# Designing a minibinder for a transposase domain

The target is a transposase IS4-like domain-containing protein from Actinomycetes, possibly a single domain of it: MLVIADRGFYRFRLWADAAATGADLLFRMSAGPELPVVEPLPDGSYLSFLLDPRVRGRRSNQKHRGSAVLEEPSGPTVRVIEYEVTNRDGSGDLFCLITTILDPTDAAAAELADAYNQRWGATRSRTGLSS

The starting design is an 89-residue minibinder: MITYEFFELEIDPEGNYGVERKIKVIATEEDENGKIYRAEMDAYQSKDIIFFTSPIYEDPNADYPSSPLKIKRRMRLAAIEYFKELEKQ

Predicted starting complex, target first:
């Protein structure tokens, strides 16, 4: 089952709980910090991770103490599909999707972008999204 | 001023996932003191969709003259323009 969520629904705990059910997830991220590129994939997506709040907290404490060495940032692996659909006039909307579907052979970036766009769609979205 | 270099990358004919073109974009920016800053980004074209990685900064701790959001936006626009130019040929 693919759970598709619009911008604003992402929270670390929500993601972790939903992923633990075995559901496949596809969430749109809000504008914000860049996700690190752990590994580019051949279909235009890339592997990344979601910073675990507990790791973030430990790193914050290490910085406050003036530690010379910080724990590496880490968290659950995600696949990122960042894309723009070009309009004829050169304008377009930027999308950043994260998913638990890590292998492009299970679902290519273009397939996931199409699935998301059909639910909330960039082109003719008003007519295509009235489901 | 940000300048760009583009490098076309090979696509696996059997593992391309509908990707038609793949490039690496290198952005170079010079600050008022002449110091040079670089970032790189991959971009992929599949029909009317262009996919991007996030920029990877040569020195992620440096104070780049342009904000990360500006660099990312400018590199994406540069890639889009490059792909449009290829289609004219």
């Amino acid at each position: 089952m693919l759970v598709i969520a619009d911008r604003g629904f992402y929270r670390f705990r929500l993601w972790a709980d939903a992923a633990a059910t075995g559901a496949d997830l596809l969430f749109r991220m809000s504008a914000g910090p860049e996700l690190p590129v752990v590994e580019p994939l051949p279909d235009g997506s890339y592997l990344s991770f979601l910073l675990d709040p507990r790791v973030r907290g430990r790193r914050s404490n290490q910085k406050h103490r003036g530690s010379a060495v910080l724990e590496e940032p880490s968290g659950p692996t995600v696949r990122v599909i960042e894309y723009e659909v070009t309009n004829r006039d050169g304008s377009g909307d930027l999308f950043c999707l994260i998913t638990t579907i890590l292998d492009p052979t299970d679902a290519a970036a273009a397939e996931l972008a199409d699935a998301y766009n059909q639910r909330w769609g960039a082109t003719r979205s008003r007519t295509g999204l009235s489901s | 001023m940000i300048t760009y270099e583009f490098f076309e990358l090979e696509i696996d004919p059997e593992g391309n996932y509908g990707v038609e073109r793949k490039i690496k974009v290198i952005a170079t920016e010079e600050d008022e003191n002449g110091k040079i800053y670089r970032a790189e980004m991959d971009a992929y074209q599949s029909k009317d969709i262009i996919f991007f990685t996030s920029p990877i900064y040569e020195d992620p701790n440096a104070d780049y003259p342009s904000s990360p959001l500006k660099i990312k936006r400018r590199m994406r626009l540069a890639a889009i323009e490059y792909f449009k130019e290829l289609e004219k040929q």

The site centres on the target's strand from I81 to V85. Around it lie helix residues such as A109, A110 and A113, the stretch from V37 to Y46, and a loop carrying P104 and T105. The binder's fourth strand pairs with the target strand, while its loops and first helix reach the surrounding surface.

Every structure and binding outcome here is computed, not measured. Each variant is compared with the working design, the best one so far.

## Variant 1: D48->N and I49->V

Problem: The binder's loop residue D48 hydrogen-bonds with target T86, and I49, on the fourth strand, rests on target Y83. What happens when one loses its charge and the other shrinks?

Solution: The pair is predicted to weaken binding. V49 still meets Y83, and N48 keeps the backbone pairing with T86 but loses an additional hydrogen bond to it. That loss or the smaller side chain could be responsible.

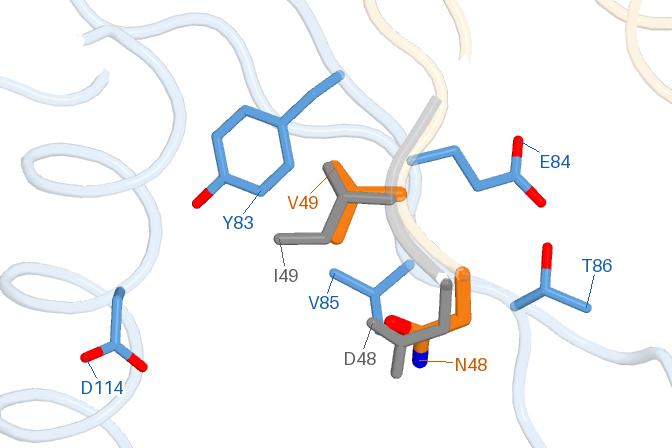
D48->N and I49->V near target Y83 and T86, with old side chains in gray, new ones in orange and target residues in blue. Dashes in these pictures mark polar contacts in a single prediction; the description keeps to bonds found in a majority of the models.

## Variant 2: S54->Q

Problem: In the loop after the binder's fourth strand, S54 hydrogen-bonds to target Y46. How does a longer polar side chain fare?

Solution: It comes out ahead in the prediction, and Q54 enters the working design. Glutamine keeps the Y46 bond, adds one to target E82 and lies against target V37. Its length probably brings the amide within reach of partners that serine misses.

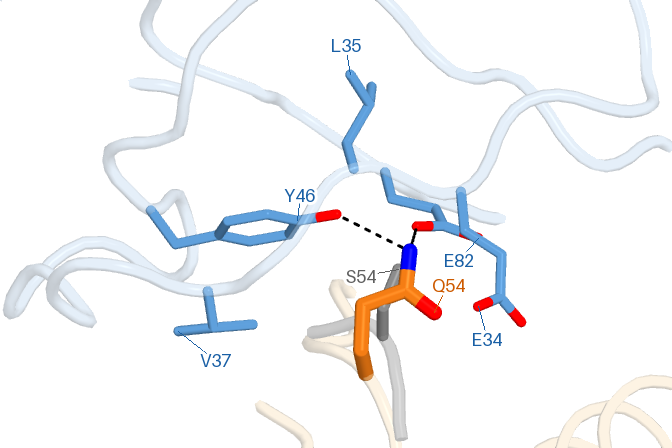
S54->Q beside target V37, Y46 and E82.

## Variant 3: Q54->L

Problem: The binder's Q54 touches target V37 and bonds to Y46 and E82. What does nonpolar leucine do here?

Solution: The predicted effect is strongly negative. L54 retains the V37 contact, but its side chain cannot hydrogen-bond, which likely explains the drop. Elsewhere, binder F51 gains target A113, while binder T53 leaves Y46 and binder D48 loses a bond to T86.

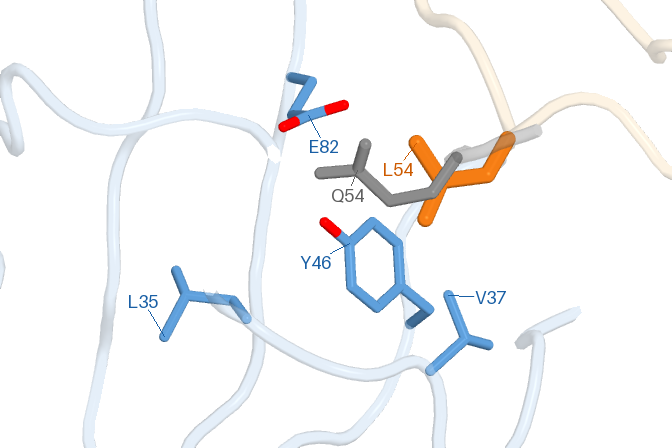
Q54->L with target V37, Y46 and E82.

## Variant 4: Y44->F

Problem: Y44, on the binder's third strand, sits against target G44. Does its hydroxyl matter?

Solution: The prediction is essentially unchanged, so the working design keeps tyrosine. F44 touches target D43 as well as G44, and binder F51 picks up target A113. The ring seems sufficient for this contact.

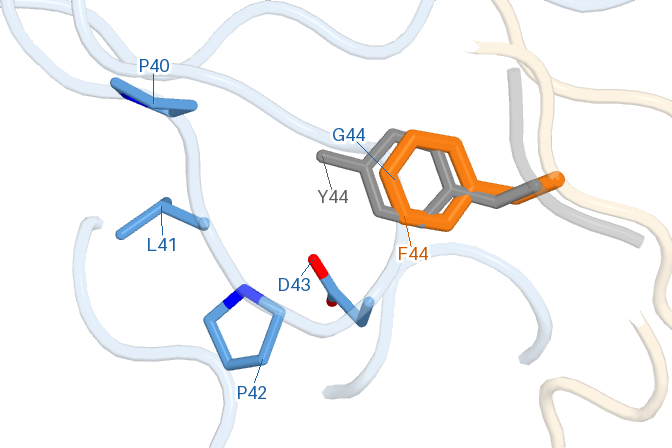
Y44->F next to target D43 and G44.

## Variant 5: I50->E

Problem: In the working design, fourth-strand I50 pairs its backbone with target E84 and leans on T86. What follows from making it acidic?

Solution: This swap ranks far worse. The E84 pairing survives, but the T86 contact goes, as do binder D48's hydrogen bonds to T86. Although binder Q54 gains packing on target Y46, a negative charge near E84 plausibly loosens this end of the strand.

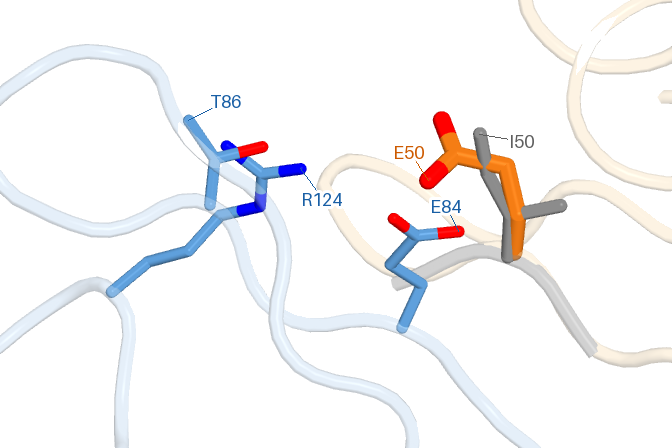
I50->E near target E84 and T86.

## Variant 6: D48->E and K72->L

Problem: The binder's D48 bonds to target T86, and K72, on its first helix, forms a salt bridge with target E82. How do a longer acid and an uncharged leucine compare?

Solution: Together they are predicted to impair binding severely. E48 preserves the T86 bonds, whereas L72 has no lasting contact with the target. The missing salt bridge is the likelier cause, though neither swap is tested alone.

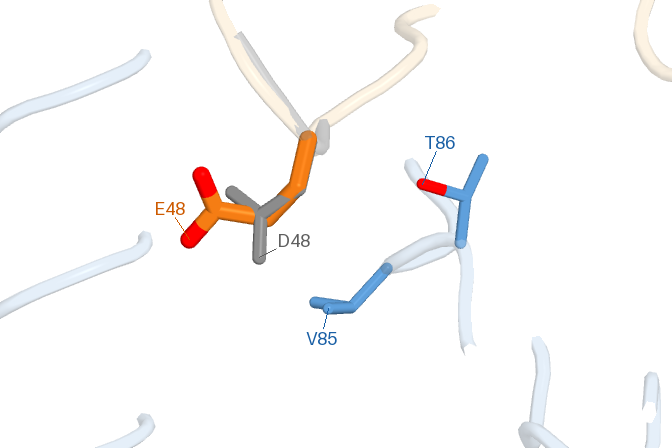
D48->E beside target V85 and T86.

## Variant 7: Y17->W

Problem: The binder's loop residue Y17 nestles among target P42, D43, P104, T105 and A108. What does a larger ring system do?

Solution: Tryptophan comes out far behind in the prediction. It keeps these contacts except A108, a small change that hardly explains so large a drop. The bulkier indole may fit the space between the target's loops poorly.

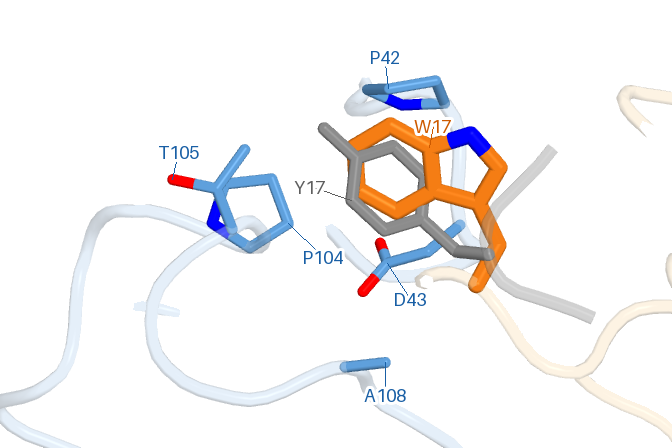
Y17->W among target P42, D43, P104, T105 and A108.

## Variant 8: T53->N

Problem: Just past the binder's fourth strand, T53 contacts target Y46. Does asparagine make a difference?

Solution: The variant ranks about level, and T53 stays. N53 touches both Y46 and target V37 without forming a hydrogen bond to the target. An extra contact need not bring a predicted gain.

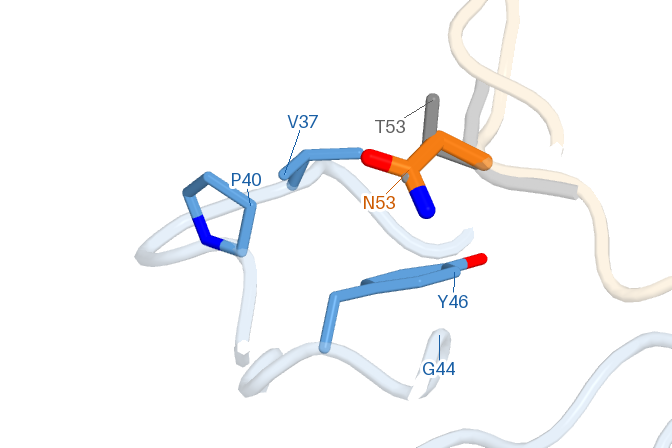
T53->N near target V37 and Y46.

## Variant 9: Y17->D

Problem: The binder's Y17 ring spans the target's P42 and P104 loops. What if a short acid takes its place?

Solution: The predicted effect is sharply negative, and the binder cannot be placed with confidence. There are no reliable contacts to read, but aspartate removes the ring's packing surface and would probably face repulsion from target D43.

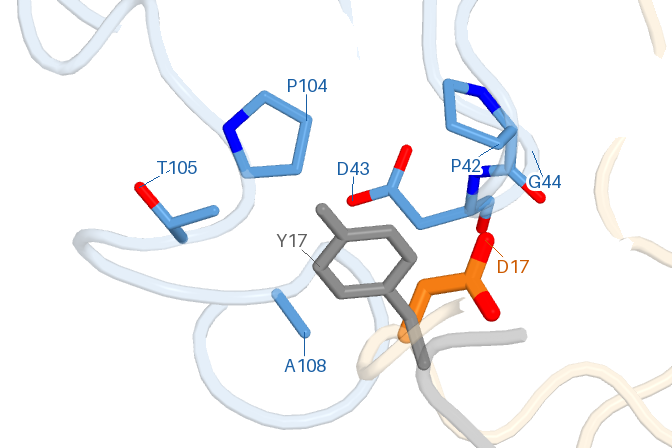
Y17->D laid onto the earlier design's pose, with target P42, D43, P104 and T105.

## Variant 10: F51->Q and R76->M

Problem: The binder's fourth-strand F51 lies against target G44, I81, Y83, A109 and A110, while helix residue R76 now contacts only target L94. What results from a polar residue at 51 and a nonpolar one at 76?

Solution: The variant ranks much worse, and the binder adopts a different pose. Q51 meets target I4 and R119, and M76 meets target F9, L14 and F27. Removing the ring from its largely hydrophobic patch may unseat the binder, but R76->M could contribute.

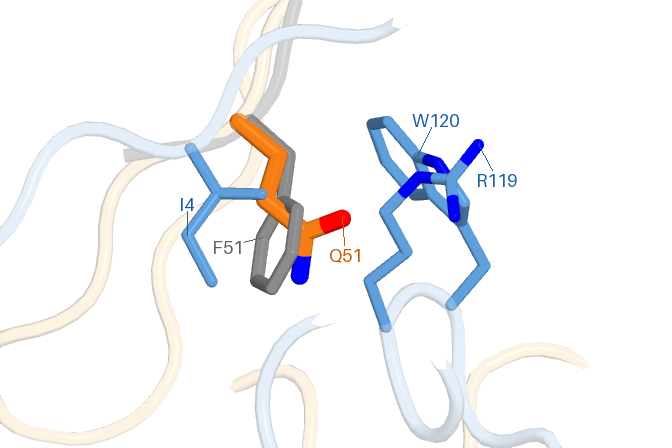
F51->Q with the old binder laid onto the new pose, near target I4, R119 and W120.

## Variant 11: V19->R and I49->L

Problem: The binder's loop residue V19 touches target D43, and strand residue I49 touches target Y83. How does an arginine near that acid fare alongside an isomer of isoleucine?

Solution: These swaps are predicted to weaken binding greatly, and no dependable pose emerges. A nearby opposite charge is no guarantee of a salt bridge. Without trustworthy contacts, the cause remains open.

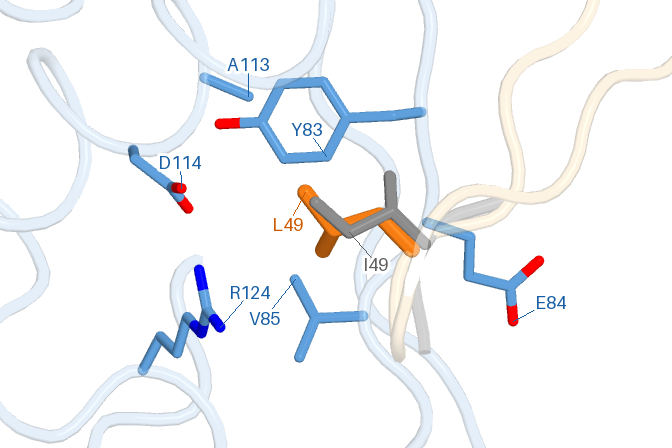
I49->L near target Y83, A113 and D114.

## Variant 12: Y17->F and R76->Y

Problem: The binder's Y17 sits between the target's P42 and P104 loops, and R76 rests on target L94. What happens when the first loses its hydroxyl and the second becomes aromatic?

Solution: The combination comes out behind in the prediction. F17 keeps all of tyrosine's contacts, and Y76 touches L94 while packing against and hydrogen-bonding to target E82. Binder D48 loses a bond to T86, but the contacts offer no clear explanation, and either swap could be at fault.

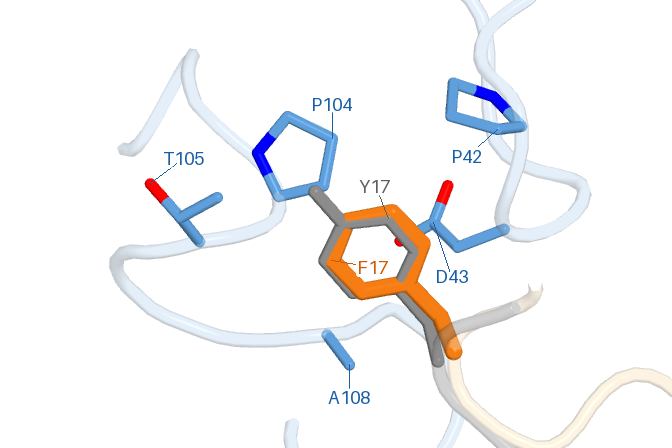
Y17->F among target P42, D43, P104, T105 and A108.

## Variant 13: Q54->M and R76->Y

Problem: The binder's Q54 meets target V37 and bonds to Y46 and E82, while R76 touches target L94. How does methionine at 54 work with tyrosine at 76?

Solution: It ranks far worse, with the binder's placement left uncertain. Methionine, like leucine, lacks the amide, so lost hydrogen bonds are a plausible cause. The share due to R76->Y is unknown.

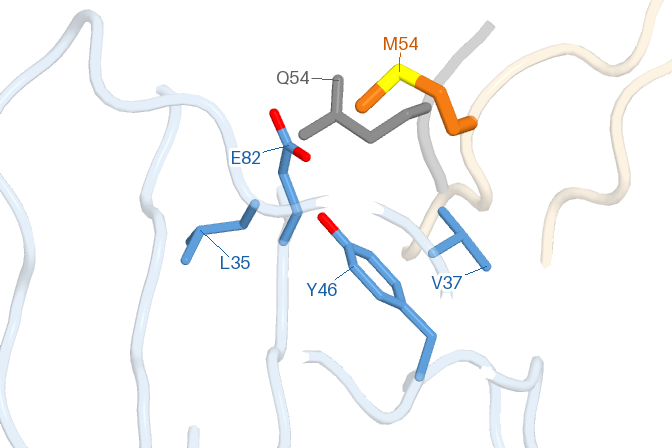
Q54->M beside target V37, Y46 and E82.

## Variant 14: Y17->K and D48->S

Problem: The binder's Y17 packs beside target D43 and P104, and D48 bonds to target T86. What do lysine and serine do in these loops?

Solution: They are predicted to impair binding heavily, and the model settles on no convincing arrangement. As with aspartate, losing the ring at 17 may be enough, although the serine's effect cannot be separated.

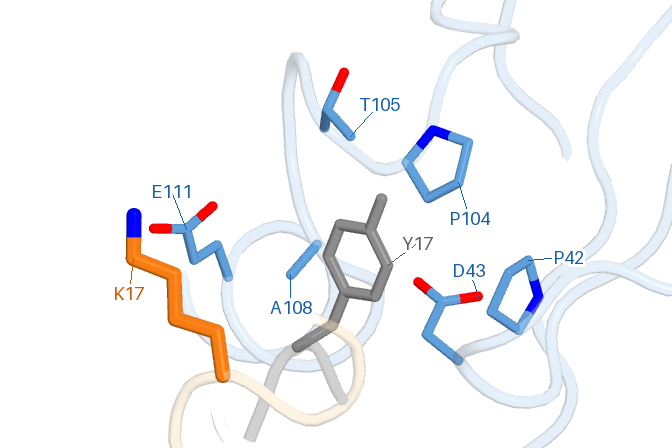
Y17->K near target P42, D43, P104 and E111.

## Variant 15: A27->M and I49->M

Problem: A27, on the binder's second strand, has no persistent target contact, and I49 touches target Y83. What comes of methionine at both?

Solution: The pair is predicted to strengthen binding, and both swaps join the working design. M27 still makes no lasting contact, while M49 extends past Y83 to target A110 and A113. Binder F51 also gains A113, binder Y44 gains D43 and binder R76 forms a salt bridge with E84, though binder Y17 lets go of A108. Methionine's flexible reach toward the target helix is the likely benefit, but an indirect role for M27 is possible.

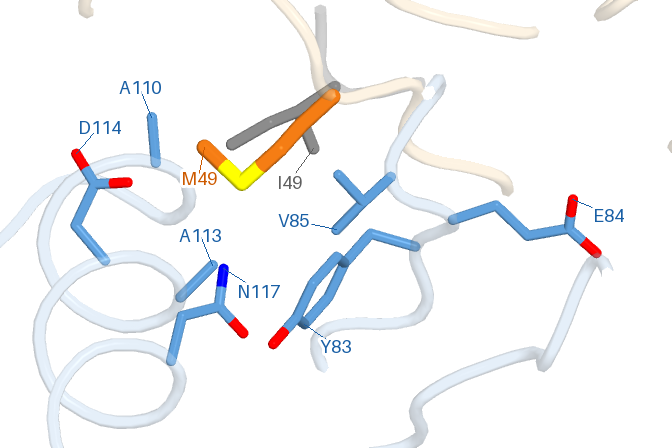
I49->M against target Y83, A110 and A113.

## Variant 16: F52->N

Problem: The binder's fourth-strand F52 pairs its backbone with target E82 and covers Y83 and E84. What is the effect of a small amide instead?

Solution: The predicted effect is negative. N52 keeps the backbone pairing and adds a hydrogen bond to E82, but the packing on Y83 and E84 disappears. The new bond apparently does not make up for the ring.

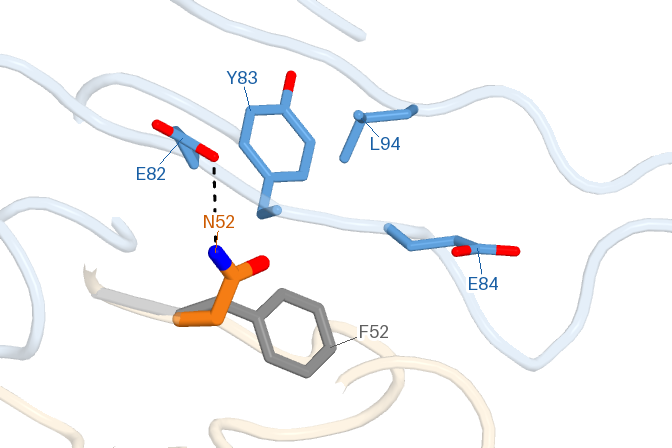
F52->N beside target E82, Y83 and E84.

## What this target wants from a binder

The best design is variant 15, which carries S54->Q, A27->M and I49->M: MITYEFFELEIDPEGNYGVERKIKVIMTEEDENGKIYRAEMDAYQSKDMIFFTQPIYEDPNADYPSSPLKIKRRMRLAAIEYFKELEKQ

It ranks far better than the starting design, and its interface is predicted with confidence.

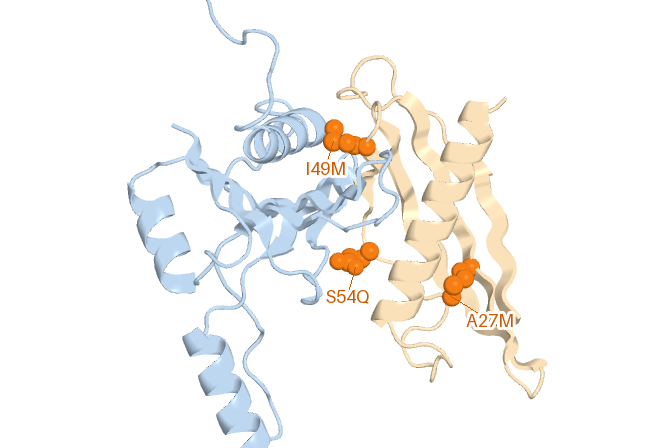
The final complex, with the target in pale blue, the binder in pale orange and side chains that differ from the start as orange spheres.

The predictions favor a binder whose D48, I50 and F52 pair their backbones with target T86, E84 and E82. Hydrophobic side chains suit this strand: I50 against T86, F52 over Y83 and E84, and, on evidence from paired swaps, M49 and F51 against Y83 and the target's helix alanines.

Around the strand, they favor tyrosine at binder position 17, between the target's loops, and glutamine at 54, which can hydrogen-bond to target Y46 and E82. The best design also sets its K72 and R76 against target E82 and E84, although neither is varied alone. Binder positions 44 and 53 tolerate the conservative swaps tried.

The predictions argue against tryptophan or a charge at binder position 17, an acid at 50, polar replacements for the rings at 51 and 52, and a nonpolar side chain at 54.